Client: What is the target, and where does the binder sit?

Consultant: It is an archaeal transcriptional regulator of the PadR-like family, possibly just one domain of it. The site spans a helical surface, neighbouring strands and a loop. All structures and binding effects here are computed, so however plausible, they remain unmeasured.

Client: The target sequence is: MQLKEKNLYKGIIYLTLLGIGESMGIRDKVNRELRSGLYTLFILKSVDALGKTYGYEIIKYIERKSDGRIKMKDATVYPVLRYLDRHKILKSFWATTGSGVPRKYYALTDEGKKLLKELIDDYRVLEKLAKNILEVGE

The starting design, a 71-residue minibinder, is: MLSEEEILRRALEVAKRGGSKEEFKRLLKEALRGRGLSEERADYVLRNVNMMDFADASYDEFRRVFEGLVQ

A model of the two together, with the target as the first chain:
Amino acid sequence: MQLKEKNLYKGIIYLTLLGIGESMGIRDKVNRELRSGLYTLFILKSVDALGKTYGYEIIKYIERKSDGRIKMKDATVYPVLRYLDRHKILKSFWATTGSGVPRKYYALTDEGKKLLKELIDDYRVLEKLAKNILEVGE
Amino acid sequence: MLSEEEILRRALEVAKRGGSKEEFKRLLKEALRGRGLSEERADYVLRNVNMMDFADASYDEFRRVFEGLVQ
Repeated sequence: MQLKEKNLYKGIIYLTLLGIGESMGIRDKVNRELRSGLYTLFILKSVDALGKTYGYEIIKYIERKSDGRIKMKDATVYPVLRYLDRHKILKSFWATTGSGVPRKYYALTDEGKKLLKELIDDYRVLEKLAKNILEVGE
Repeated sequence: MLSEEEILRRALEVAKRGGSKEEFKRLLKEALRGRGLSEERADYVLRNVNMMDFADASYDEFRRVFEGLVQ
């Protein structure tokens, strides 16, 4: 039962990737995989920079910081926010915008701030390793 | 005619399944108008609400937001 459950979880991940591959070419699939690993880190950093924020502001912040090259959709950002909230990396609360209509806001927890620092350090190491493996750089 | 609670539960279900934003807004508008909001005020609320904020909400949480919209 536990082994069956563990294999099912891994199978769900593989089926998701295979479904993507069936609907698009290999280059697009690999690029999506590369980007998705970074999107969680970008979202976390955006929350850190903005303090208390909501999904639309995060989308606009990332678009601005990328000079318009990364335009995330609600469908990409909100599941990540909910996942991080469920795992106590973010906390959420309702607050009103200038419109007077409530939106769900997110902020880093203390654990989230610690995790962000660790992930940035891990990214720096990964970046150096990747440059050596890919033989890129000067 | 559906009760206010049934309308709100259906709207929340749409949000939780990642369904149609138009369906979510139609249901929410019905509840807002049923409480006496003018068409104009209901449309203002609908332009500023985001269905995705409710995808992980409990009914009680969604209800509290709705009550704040109608006073």

How do they meet?

Consultant: The target offers D74, A75, Y78, P79, R82 and R86 in helices, W94, R103, K104 and Y106 in strands, and a loop from S99 to P102. The binder approaches mainly with helices 3 to 5 and their connecting loops. Each variant is compared with the baseline, the best design so far.

Client: Any binding penalty from M52->Q?

Consultant: Yes, a predicted penalty. In binder helix 4, methionine lies against target D74 and Y78. Glutamine keeps Y78 and hydrogen-bonds to target R82, but leaves D74, and the binder loses its contacts with target S99. The new polar bonds apparently cannot make up for methionine's greasy fit.

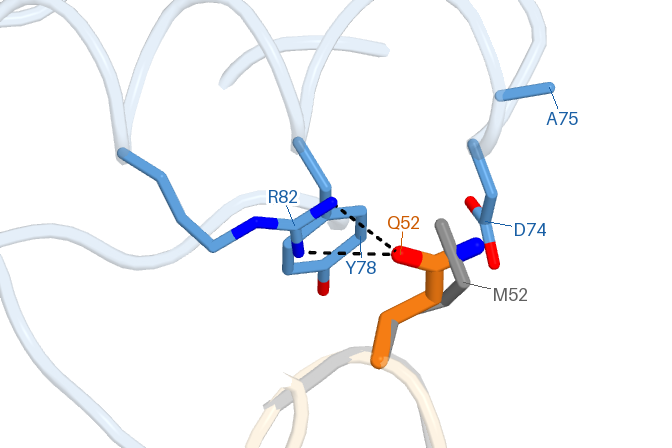
Binder M52->Q near target D74, A75, Y78 and R82, with the old side chain gray, the new one orange and target residues blue. The close-ups each come from a single predicted structure, whose polar contacts are dashed; only those that persist from model to model count as bonds in the text.

Client: Does D60->E make this a weaker binder?

Consultant: No, predicted binding is about unchanged. Neither acid has a lasting target contact from this spot in helix 5, and the charge is conserved. The baseline stays.

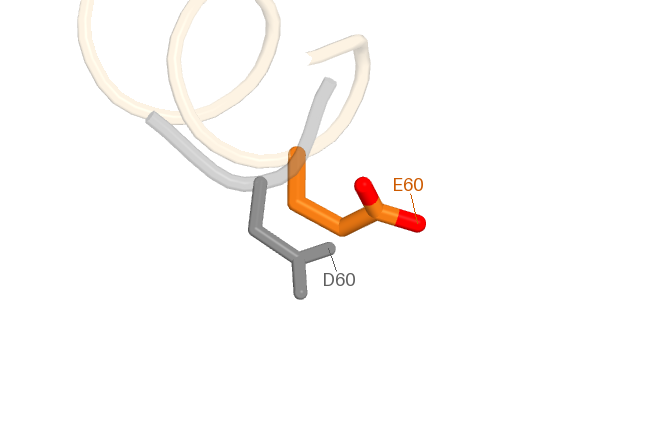
Binder D60->E, with no target residue near enough to draw.

Client: A basic question: what does Y44->I do to affinity?

Consultant: It reduces it sharply in the prediction, leaving no reliable binding arrangement. This helix 3 tyrosine rests on target S99 and hydrogen-bonds to its backbone. A short, branched isoleucine probably cannot cover the loop as a ring does.

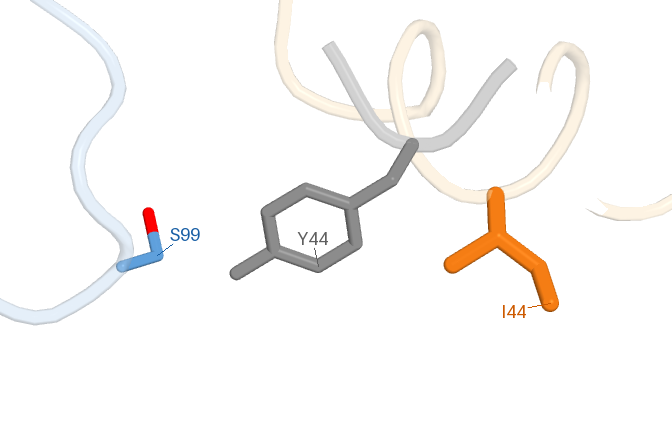
Binder Y44->I beside target S99.

Client: Is there a penalty for M52->V with D53->F?

Consultant: Yes, a large predicted one, and the binder's placement becomes uncertain. Valine shortens the side chain meeting target D74 and Y78. Next door, phenylalanine replaces an aspartate that touches target W94 and K104 and forms a salt bridge with R103. Either replacement could be responsible.

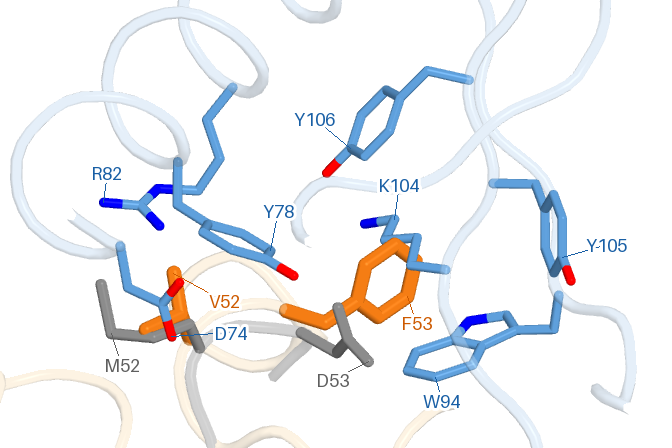
Binder M52->V and D53->F overlaid on the baseline's pose, near target D74, Y78, R82, W94 and K104.

Client: Do E23->D and M52->G weaken binding?

Consultant: Yes, it is predicted to be far weaker, with no dependable docked structure. Binder E23, in helix 2, has no regular target partner. Glycine removes the side chain facing target D74 and Y78 and may loosen helix 4, making it the likelier cause, though the pair cannot prove that.

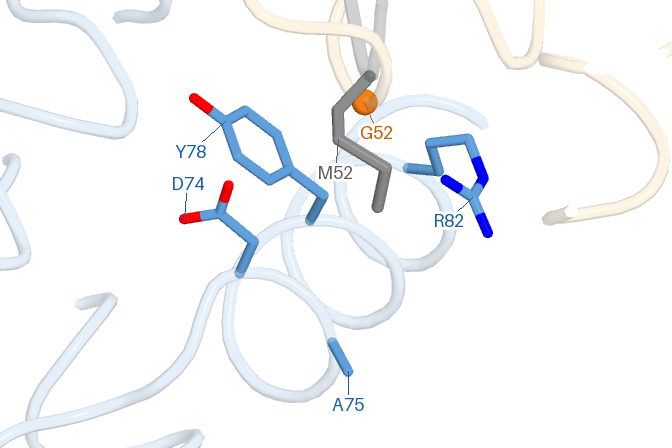
Binder M52->G near target D74, A75, Y78 and R82.

Client: What does L69->Y do to affinity?

Consultant: It raises predicted affinity, and this variant becomes the baseline. Like leucine, the helix 5 tyrosine lies against target V101 and P102, but its broad ring may seat that loop better. Binder Y44 and V45 now reach target V101, and binder N48 hydrogen-bonds to target R103, although binder N50 and D53 stop nestling against that arginine.

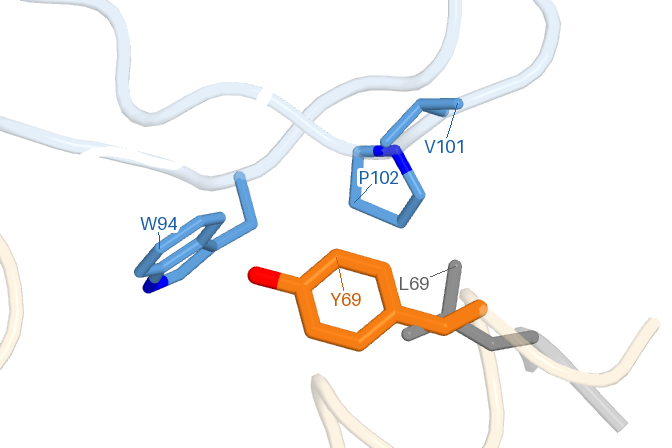
Binder L69->Y beside target W94, V101 and P102.

Client: Any penalty from D53->F alone?

Consultant: Yes, a heavy predicted penalty, with no trustworthy placement. In this baseline, the aspartate sits among target Y78, W94 and K104. Aromatic neighbours might seem to invite another ring, but the space probably suits something smaller and polar.

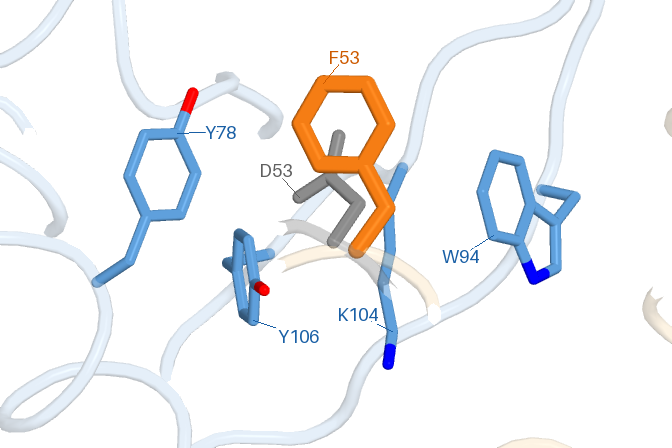
Binder D53->F among target Y78, W94, K104 and Y106.

Client: Is the binder weaker with Y44->M and D53->N?

Consultant: Yes, much weaker as modelled. Methionine keeps target V101 but loses S99, including the backbone hydrogen bond. Asparagine drops the charge yet retains the aspartate's neighbours. The visible loss is at binder position 44, though neither replacement is isolated.

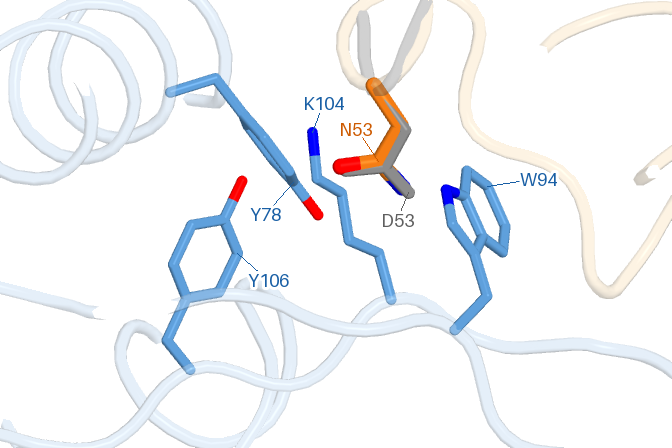
Binder D53->N among target Y78, W94, K104 and Y106.

Client: How do V45->I and Y69->N affect affinity?

Consultant: They cut predicted affinity steeply. In helix 3, isoleucine only grazes target V101, where valine sits snugly. Asparagine abandons target V101 and P102 and hydrogen-bonds to T96 instead. Binder D56 also loses its salt bridge with target R86. Together, the replacements seem to undo the hydrophobic hold on the loop.

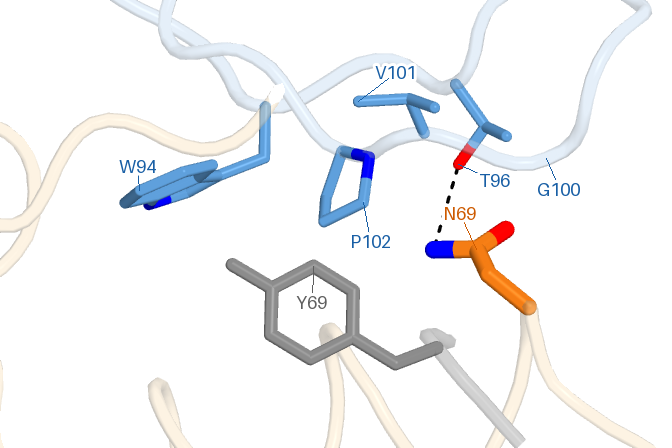
Binder Y69->N near target T96, V101 and P102.

Client: Do Y44->L and D56->Y carry a binding penalty?

Consultant: Yes, a large one is predicted. Leucine lets go of target S99 and V101. At position 56, in a binder loop, tyrosine still touches target R82 but cannot form the aspartate's salt bridges with R82 and R86. Both ends of the interface suffer, so the blame may be shared.

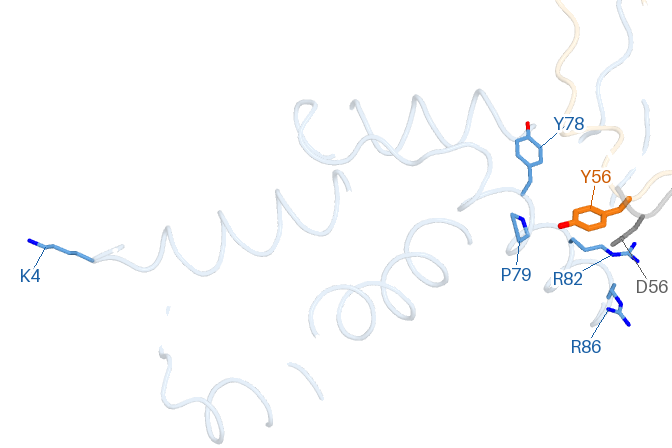
Binder D56->Y near target Y78, P79, R82 and R86.

Client: Does Y69->V make it a weaker binder?

Consultant: Yes, weaker by prediction. Valine keeps target P102 but misses V101. Binder V45 also loses target V101, and binder N48 loses its hydrogen bond to target R103. Being hydrophobic seems insufficient here without size and reach.

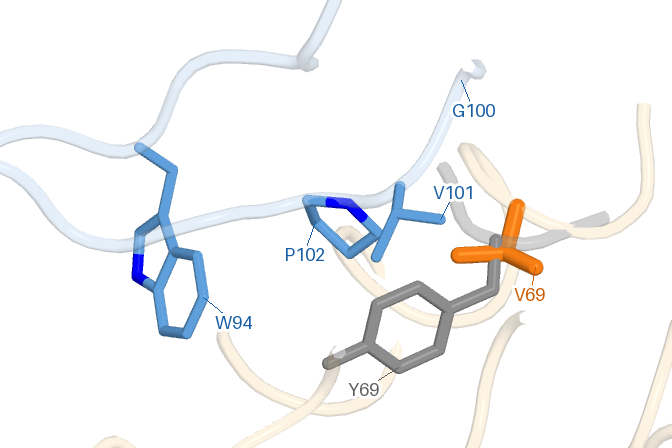
Binder Y69->V near target W94, V101 and P102.

Client: What happens to affinity with K21->S and D53->S?

Consultant: Predicted affinity stays about level, so neither is kept. Binder K21, in helix 2, initially pairs with target D74 but has no persistent contact in this baseline, nor does its replacement. Serine at 53 gives up target Y78, keeps W94 and K104, and makes a backbone hydrogen bond with K104. This suggests that a negative charge there is dispensable.

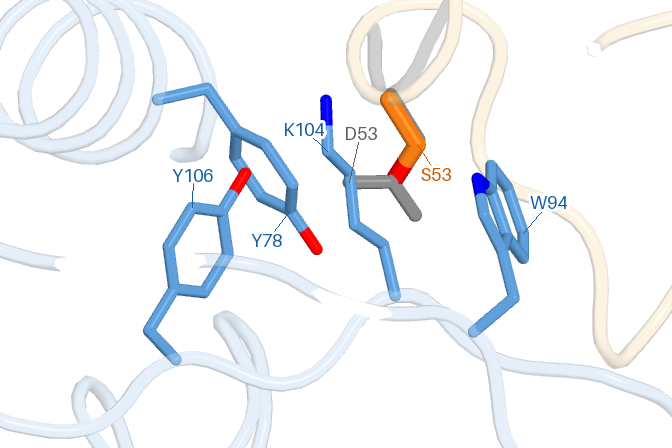
Binder D53->S among target Y78, W94, K104 and Y106.

Client: Any penalty from Y44->F with V65->I?

Consultant: None predicted, and no bonus either, so the baseline stands. Phenylalanine loses the hydrogen bond but still covers target S99 and V101. In helix 5, isoleucine keeps target W94 and adds P102. The ring at binder 44 appears to matter more than its hydroxyl, unless isoleucine is offsetting a loss.

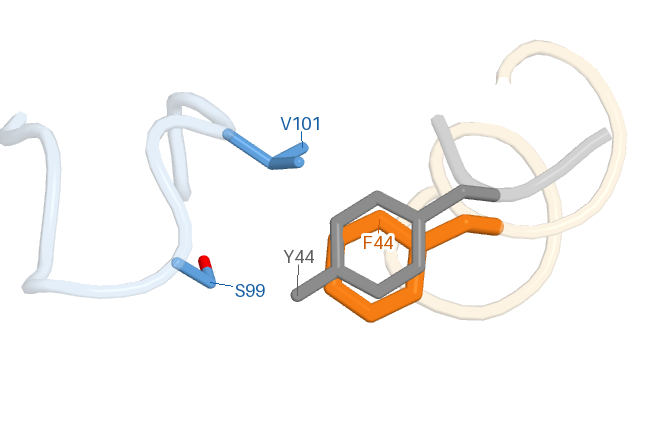
Binder Y44->F beside target S99 and V101.

Client: Is binding weaker with R41->H and D53->Q?

Consultant: Yes, it is computed to be weaker. Histidine gives up the helix 3 arginine's faint touch on target G100. Glutamine keeps target Y78 and W94 and hydrogen-bonds to the K104 backbone, but no longer rests against that lysine. Binder Y44 and V45 also lose some loop contact. Glutamine's extra length may shift the fit, though histidine could contribute.

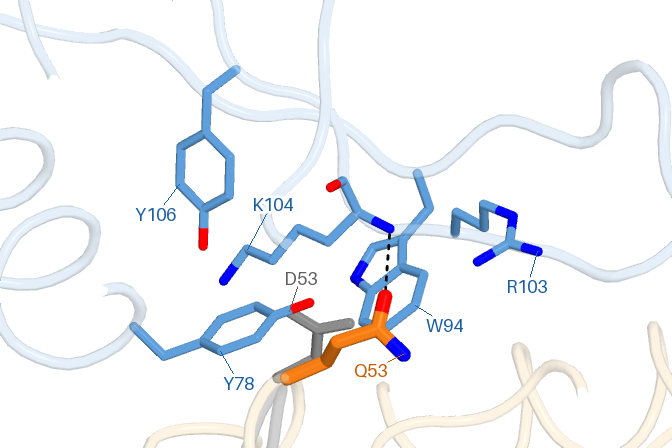
Binder D53->Q near target Y78, W94, R103 and K104.

Client: What do N50->F and Y69->L do to affinity?

Consultant: They lower it greatly in the prediction, and no convincing complex emerges. Binder N50, in a loop, hydrogen-bonds to target D74 and Y78, which phenylalanine's side chain cannot do. Leucine reverses the earlier gain at target V101 and P102. Since the starting design docks with leucine, phenylalanine probably adds damage of its own.

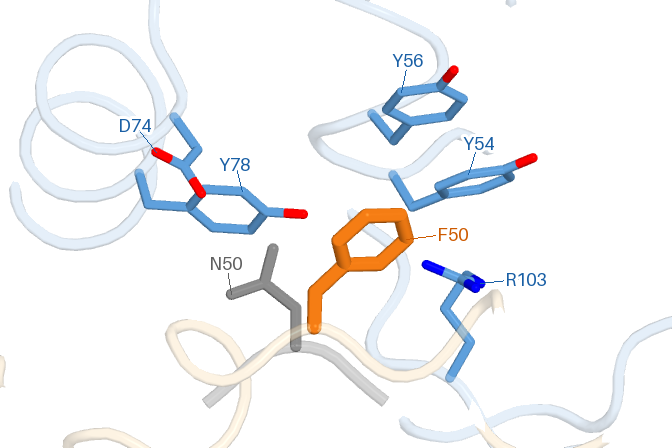
Binder N50->F near target D74, Y78 and R103.

Client: Is there a binding cost to F54->L with V65->S?

Consultant: Yes, a severe predicted cost, with the docking left in doubt. Binder F54, in helix 4, and V65 both press against target W94. Shrinking one and making the other polar plausibly strips that tryptophan's hydrophobic cover, but their shares cannot be separated.

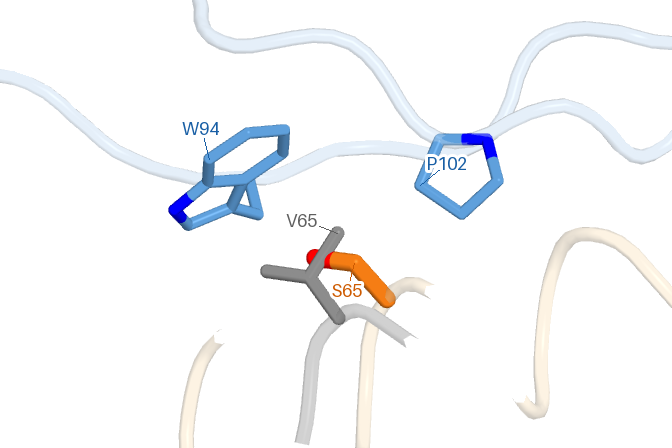
Binder V65->S near target W94 and P102.

Client: Do K21->Q and G34->A make this a weaker binder?

Consultant: No, a stronger one in the prediction, and both enter the baseline. Glutamine only brushes target D74, position 34 stays off the target, and binder N50 loses its hydrogen bond to target Y78. The contacts do not explain the gain. Alanine might steady helix 2, but neither replacement can be credited alone.

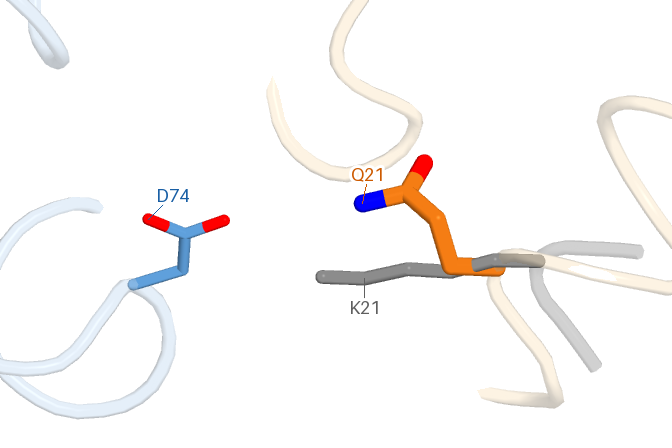
Binder K21->Q near target D74.

Client: What is the effect of V45->F and V49->I on affinity?

Consultant: A large predicted drop. Phenylalanine meets target P102 in place of V101, while isoleucine, in a binder loop, only skims both. Binder Y44's hydrogen bond moves from the backbone of target S99 to its side chain. The added bulk may push the target loop out of its favoured position.

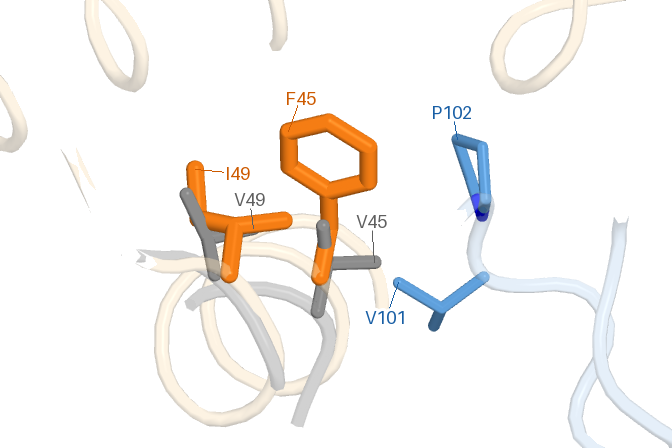
Binder V45->F and V49->I beside target V101 and P102.

Client: Any binding penalty from D53->Y?

Consultant: Yes, a large predicted penalty. Tyrosine keeps target Y78, W94 and K104 and adds a backbone hydrogen bond with K104. Elsewhere, though, binder V45 loses target V101, and binder Y44 loses its bond to the target's S99 backbone. As with phenylalanine, a ring seems too bulky here, even when its own contacts look good.

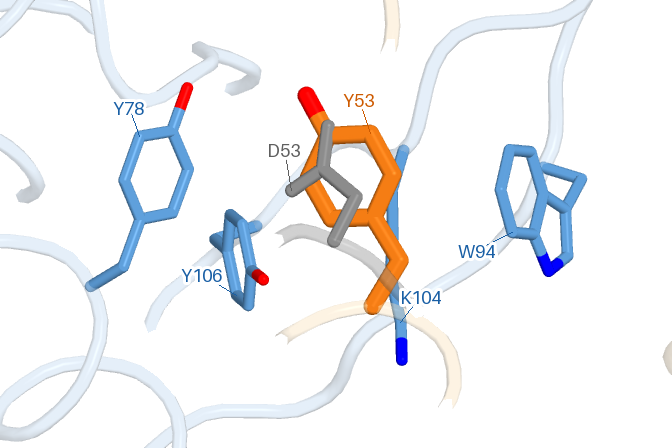
Binder D53->Y among target Y78, W94, K104 and Y106.

Client: Which design is best overall?

Consultant: The one carrying L69->Y, K21->Q and G34->A. It is predicted to bind far better than the start, with a confidently modelled interface.

Its sequence is: MLSEEEILRRALEVAKRGGSQEEFKRLLKEALRARGLSEERADYVLRNVNMMDFADASYDEFRRVFEGYVQ

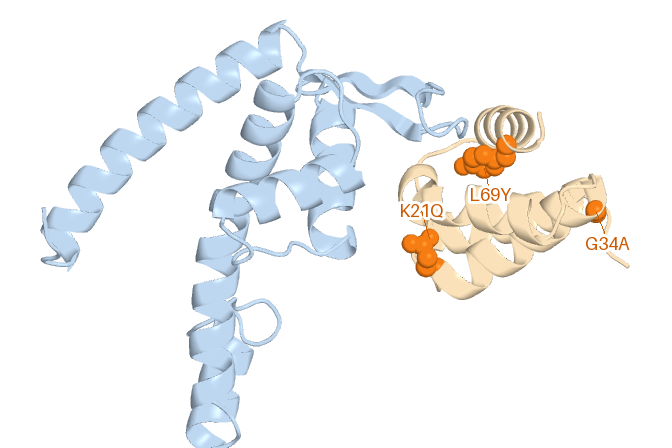
The final complex, with the target pale blue, the binder pale orange and side chains that differ from the start as orange spheres.

Client: So what does this target want from a binder?

Consultant: At the target's S99 to P102 loop, the predictions favor an aromatic ring at binder 44, tyrosine at 69 and a compact valine at 45, with binder N48 bonding to nearby target R103. Around target W94, they favor keeping the hydrophobic binder residues F54 and V65, with isoleucine apparently tolerated at 65 and binder E61 supplying a hydrogen bond.

On the helical surface, they favor methionine at binder 52 against target D74, A75, Y78 and P79, asparagine at 50 bonding to target D74, and aspartate at 56 pairing with target R82 and R86. Binder 53 seems best kept small and polar, as aspartate or perhaps serine.

The clearest things to avoid are rings at binder 53, isoleucine at 44, glutamine at 52 and valine at 69. On the less certain evidence of paired replacements, the predictions also discourage bulk at 45, 49 and 50, losing the charge at 56, and thinning the cover over target W94.